# Mutating a nanobody against ExbD

The target was the biopolymer transporter ExbD from an Acidobacteriota bacterium, possibly a single domain of it.

Target sequence: MRNRQQSQQSRTIVIQIVWTTNGQPPALKINQENVRWEDLETRLAEIYLKRAEKVAFVRGDADVDFQYVADVIDVAHHAGVERIGLLTEQPESGGE

Starting nanobody, numbered sequentially along the chain: QVQLVESGGGLVQAGGSLRLSCAASGRTSSINLMGWFRQAQGKEREFVATIIVKVGSAYYTNSVKGRFTISRDDATNTVYLQMNSLKPEDTAIYYCAAITRLDGIVLQDPSSYQYWGQGTQVTVSS

All structures and binding outcomes here were computed, not measured.

## I52P/D103I

Relative to the starting design, the first incumbent, I52P/D103I was predicted to bind far worse. In CDR2, I52 had packed against F66 and A70 of the target's helix. In CDR3, D103 had hydrogen-bonded to the target's loop residue T88. The variant could not be placed reliably. Proline may have distorted CDR2, and isoleucine could not supply a side-chain hydrogen bond, but the two effects were inseparable.

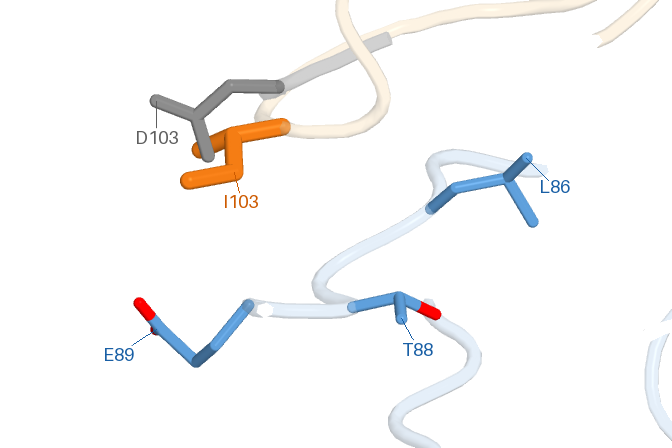
D103I near target L86, T88 and E89, with the old side chain gray, the new one orange and target residues blue. Dashes in these pictures mark polar contacts in a single prediction; only those that persist from model to model count as bonds in the text.

## D103N/V106I/L107F

With D103N/V106I/L107F, modelled affinity fell steeply. N103 hydrogen-bonded to the backbone of target T88. I106 kept valine's contacts with the target's strand residues F57, R83 and G85, and added I84. F107 kept its backbone bond to target I84 and its packing on I73, but traded L86 for I84. The ring may have fitted poorly between helix and strand, though these modest shifts did not explain so large a drop.

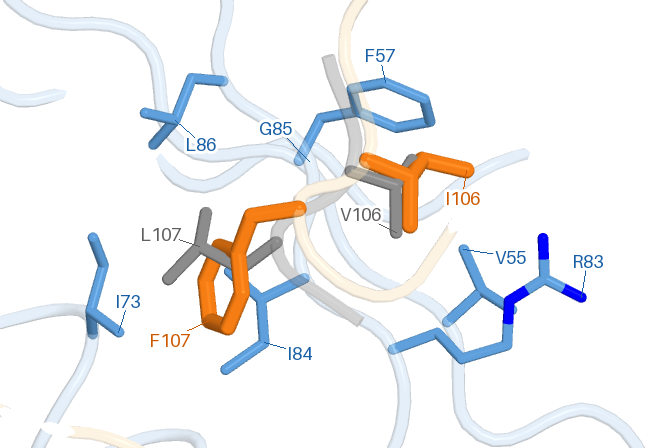
V106I and L107F with target F57, I73 and R83 through L86.

## Y59D/L107F

The prediction for Y59D/L107F came back sharply down, with no dependable pose. In CDR2, Y59 had lain against target I73 and D74 and hydrogen-bonded to the backbone of A70. Aspartate offered little packing surface and could have been repelled by target D74. L107F was again a possible contributor.

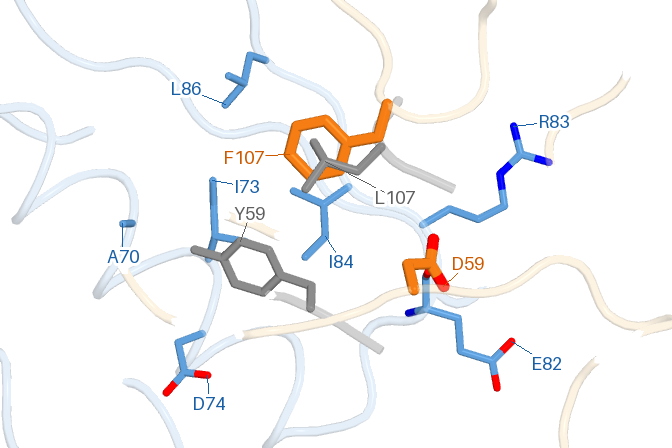
Y59D and L107F with target A70, I73, D74, I84 and L86.

## S57P/I105L/L107Q

Against the incumbent, S57P/I105L/L107Q probably bound much worse, and its position on the target was uncertain. Binder S57 had only grazed the helix. I105 and L107, however, had hydrogen-bonded through their backbones to target L86 and I84, respectively, pairing CDR3 with the target's strand. Leucine favors strands less than isoleucine does, and glutamine would put a polar group where L107 had met target I73 and L86. Either could have loosened the pairing.

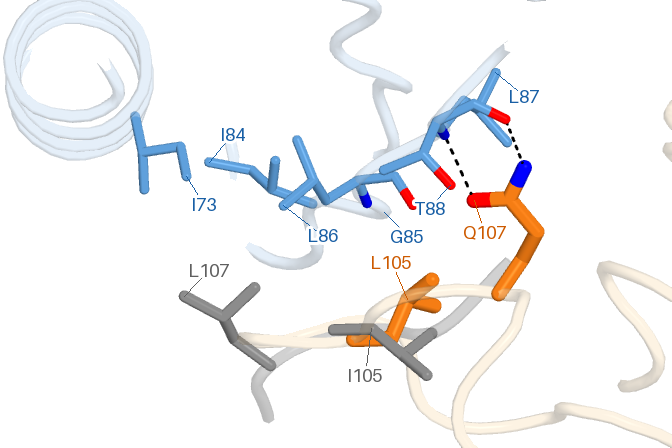
I105L and L107Q beside target I73 and I84 through T88.

## L102F/D109M

Where L102F/D109M was introduced, predicted affinity dropped heavily and no clear binding mode emerged. These positions flanked the paired stretch of CDR3. L102 had brushed target L86 and T88, while D109 had formed a salt bridge with target R83. Neutral methionine could not replace that charge pair, a plausible cost, although the bulkier F102 may also have interfered.

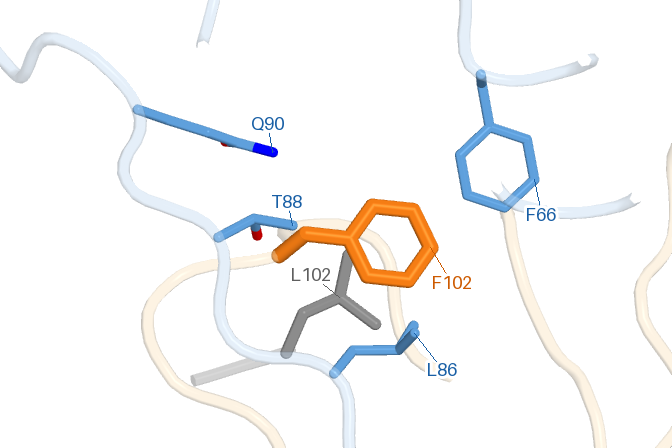
L102F near target F66, L86, T88 and Q90.

## I105L/Q108N

I105L/Q108N registered a large predicted loss, again without a trustworthy pose. Binder Q108 had packed on target R83 and hydrogen-bonded to the backbone of I84. Asparagine carries the same amide on a shorter arm and may have fallen short. I105L changed the branching of the side chain resting on target L86. Even conservative mutations, at least together, seemed poorly tolerated along this strand.

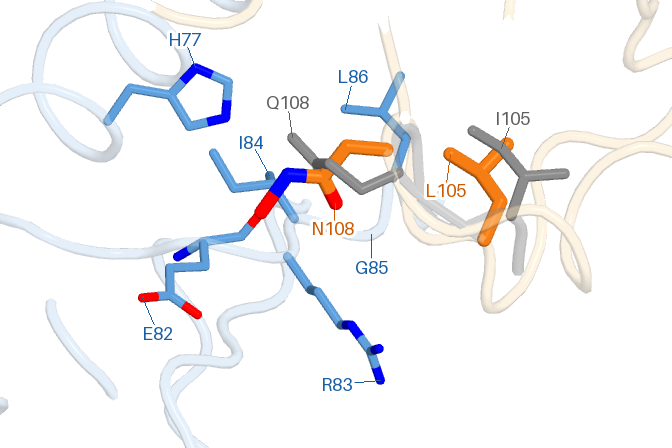
I105L and Q108N with target H77 and E82 through L86.

## Y59L/D103M

Compared with the incumbent, Y59L/D103M was expected to bind better, and both mutations were carried forward. L59 gave up tyrosine's hydrogen bond to target A70 and its contact with D74, packing instead on I73 and H77. M103 lost the hydrogen bond to target T88 but still packed against it. Nonpolar fit apparently outweighed those bonds, though neither mutation could be credited alone.

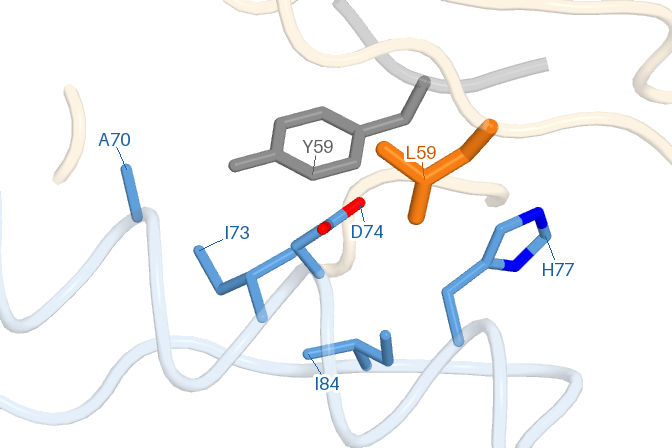
Y59L among target A70, I73, D74, H77 and I84.

## L59A/I105Y

With L59A/I105Y, computed affinity plunged and the complex could not be modelled with confidence. Alanine was probably too small to reach target I73 and H77 as L59 had. Tyrosine put a large ring where binder I105 had packed on target L86, possibly disturbing the backbone pairing.

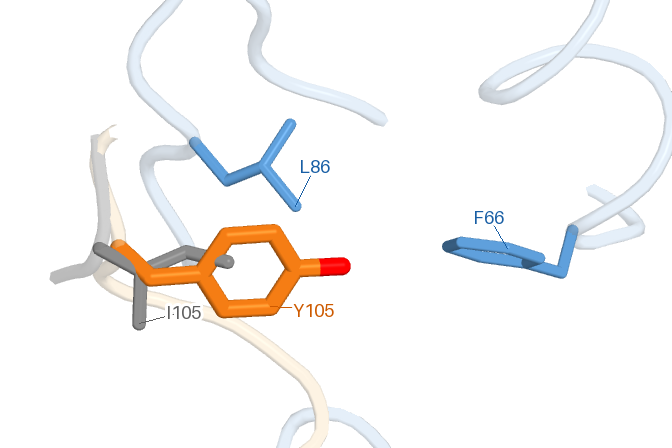
I105Y near target F66 and L86, with the variant laid onto the incumbent's pose.

## L59F/I105L/V106T

The forecast for L59F/I105L/V106T was far below the incumbent's, and no pose was convincing. Threonine added a hydroxyl where binder V106 had packed on target R83 and G85. Phenylalanine enlarged the side chain facing target I73 and H77, but since tyrosine had been accommodated there, size alone was a weak explanation. I105L, shared with earlier variants that lost their poses, was a recurring suspect.

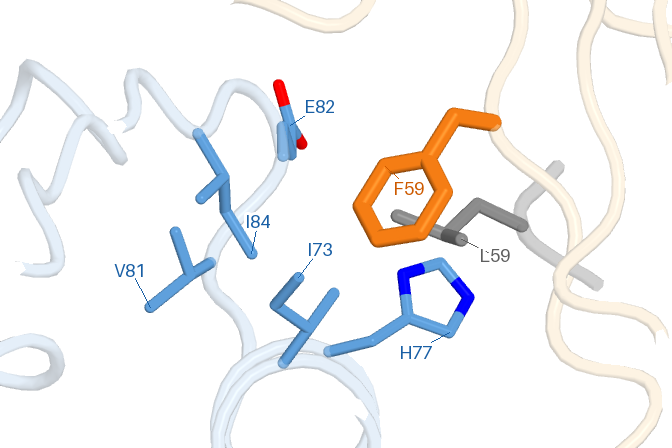
L59F with target I73, H77, V81, E82 and I84.

## V55W/R101H/V106M

Relative to the incumbent, V55W/R101H/V106M probably bound about the same, and it was not kept. In CDR2, W55 added target F66 to valine's contacts with Q67 and A70. M106 added target F57 and I84, and binder L107 also gained packing on I84. Binder position 101 made no steady contact before or after. Positions 55 and 106 evidently had room for larger side chains, but extra contact did not guarantee a predicted gain.

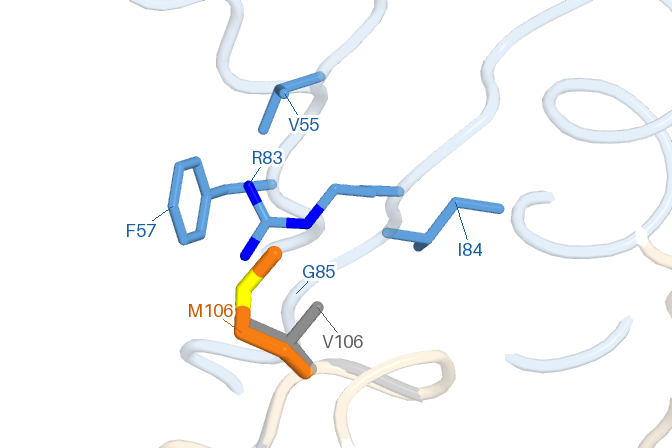
V106M against the target's V55, F57, R83, I84 and G85.

## G56D/V106I/D109E

Where G56D/V106I/D109E was made, predicted affinity climbed, and the variant became the incumbent. I106 added target F57 and I84 to its contacts with R83 and G85. The longer E109 preserved the salt bridge to target R83 and also packed against it. Binder position 56 stayed without steady contact, while V55 picked up target F66 and L107 picked up I84. Closer packing along the strand may have helped. The result also suggested that V106I had not, by itself, sunk D103N/V106I/L107F.

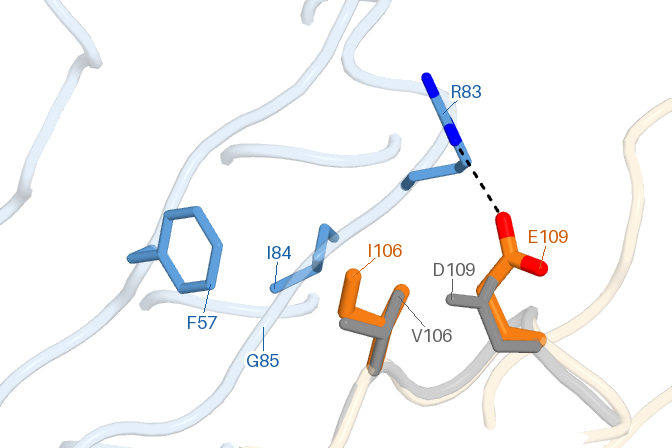
V106I and D109E with target F57, R83, I84 and G85.

## L59E/L102A/L107E

L59E/L102A/L107E came out far weaker in the prediction and lacked a reliable pose. All the replaced leucines had been packing on the target: L59 on I73 and H77, L102 on F66, and L107 on I84 and L86. Alanine removed most of a side chain, and the glutamates brought charge to largely nonpolar surfaces, where shedding water would probably be costly.

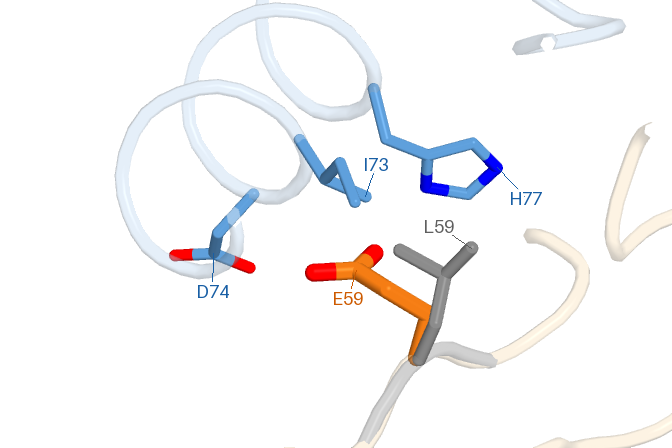
L59E near target I73, D74 and H77, with the variant superimposed on the incumbent's pose.

## I52N/L102R

Against the incumbent, I52N/L102R was predicted to bind much worse, and its placement was unresolved. Binder I52 and L102 had both touched target F66, one from CDR2 and the other from CDR3. An amide and a charged arginine were probably poor substitutes for the hydrocarbon around that ring.

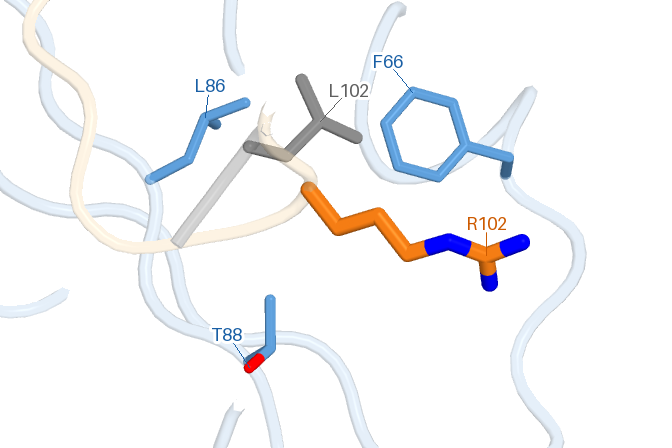
L102R near target F66, L86 and T88, with the variant laid over the incumbent's pose.

## I52F/T100E

With I52F/T100E, modelled affinity rose, and both mutations joined the incumbent. F52 kept target F66, left A70 and reached I73 and L86, spanning helix and strand. CDR3 contacts shifted too: L102 gained target L86 as L107 lost it, and M103 gained L87 and E89. Binder position 100 had no steady contact with either side chain. The ring's wider hydrophobic reach was the likelier cause, though an indirect effect of E100 remained possible.

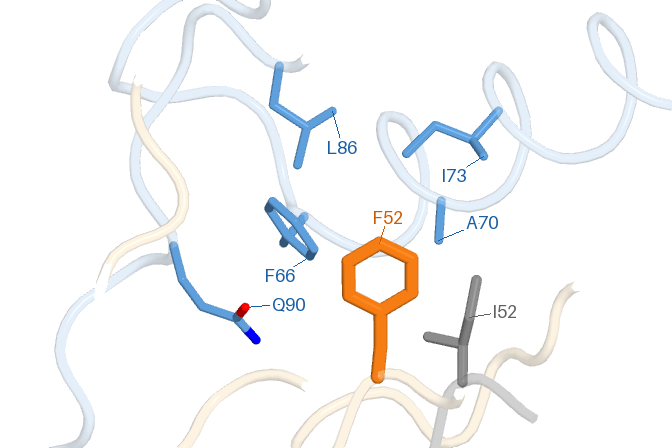
I52F among target F66, A70, I73, L86 and Q90.

## V55S/S57K

The affinity prediction for V55S/S57K turned steeply down. S55 kept target F66 but lost Q67. Binder K57 packed on target F66 and A70, where serine had only skimmed A70, and M103 lost target E89. Swapping valine for a small polar residue while bringing charge to a nonpolar patch may have hurt, but the contacts only partly explained the size of the loss.

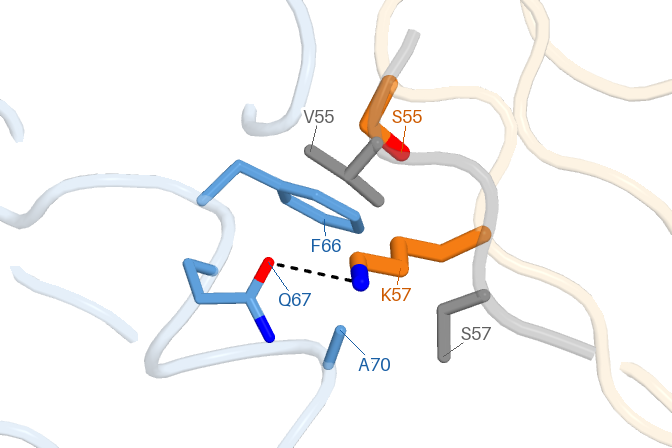
V55S and S57K beside target F66, Q67 and A70.

## N32D/L59N/I105F

Relative to the incumbent, N32D/L59N/I105F probably bound far worse, with no credible pose. In CDR1, N32 had touched target Q90, and aspartate added a charge there. N59 made the contact with target I73 and H77 polar, while F105 put a ring over target L86. These latter mutations echoed earlier losing variants, so little could be concluded about N32D.

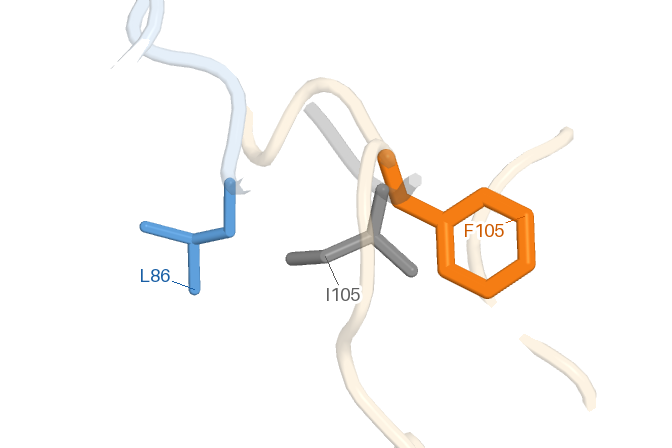
I105F beside target L86, with the variant placed on the incumbent's pose.

## M103P/E109D

Where M103P/E109D was made, expected affinity declined. P103 retained target T88 but lost methionine's reach to L87 and E89. D109 kept the salt bridge with target R83 without glutamate's packing. The pose survived, so the shorter side chains plausibly cost contact at the ends of the paired stretch.

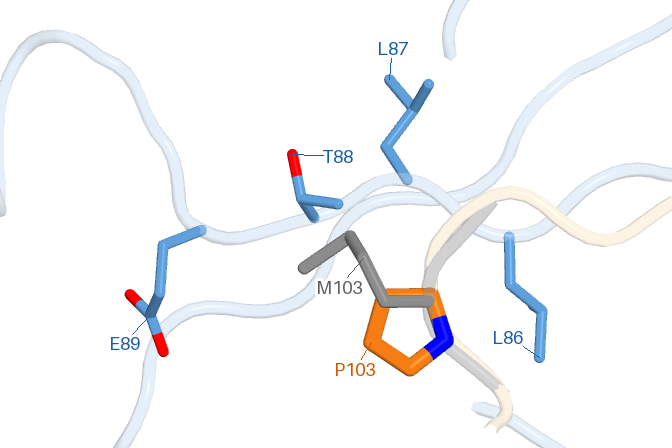
M103P with target L86, L87, T88 and E89.

## N32Y/L107V

N32Y/L107V also registered a predicted loss. Binder Y32 touched target Q90, as asparagine had. V107 kept the backbone hydrogen bond to target I84 but no longer packed on I73 or I84. Valine was probably too short to fill the space between helix and strand.

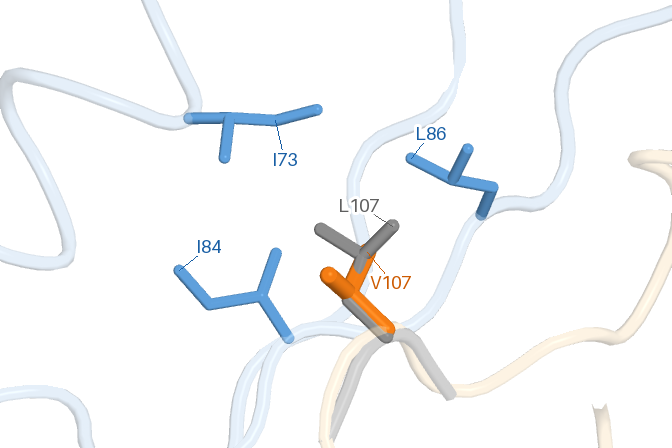
L107V with target I73, I84 and L86.

## The resulting design

The best design overall carried I52F/G56D/Y59L/T100E/D103M/V106I/D109E. It was predicted to bind far better than the start, with a confidently modelled interface.

Final sequence: QVQLVESGGGLVQAGGSLRLSCAASGRTSSINLMGWFRQAQGKEREFVATIFVKVDSALYTNSVKGRFTISRDDATNTVYLQMNSLKPEDTAIYYCAAIERLMGIILQEPSSYQYWGQGTQVTVSS

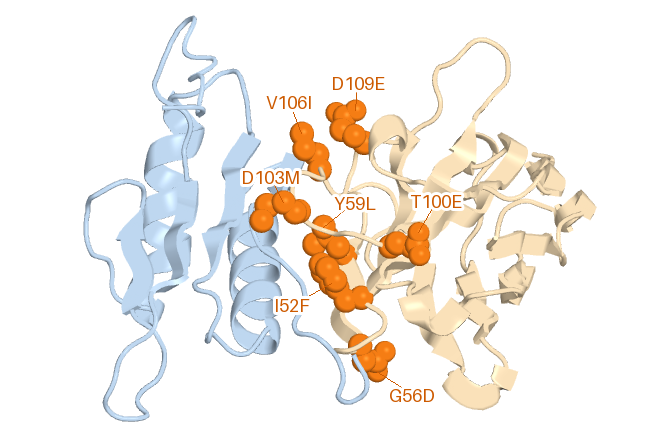
The final complex, with the target pale blue, the binder pale orange and side chains that differ from the start as orange spheres.

## What this target wants from a binder

The predictions favored a CDR3 paired with the target's strand, with binder G104 and I105 bonding backbone to backbone with target L86, and L107 with I84. Isoleucine at binder 105 and leucine at 107 were best left alone: every variant changing either fared worse, although always alongside other mutations. Position 106 was more forgiving, accepting isoleucine or methionine against target F57, R83 and G85.

Around that pairing, the predictions favored side chains with reach: methionine at binder 103 for the target's L87 to E89 loop, glutamine at 108 for the backbone of target E82 and I84, and glutamate at 109 for target R83.

The target's helix was best met with hydrophobic residues: binder F52 across target F66, I73 and L86, V55 and L102 on F66, and L59 on I73 and H77, supported by a backbone hydrogen bond from framework Y60 to target H77. Binder D56 and E100 made no steady contact, and their value was unknown.

The predictions argued against charged or small polar residues on these hydrophobic patches, proline in the contacting loops, rings at binder 105 or 107, and loss of the acid facing target R83. Because mutations always came in groups, each preference remained an inference.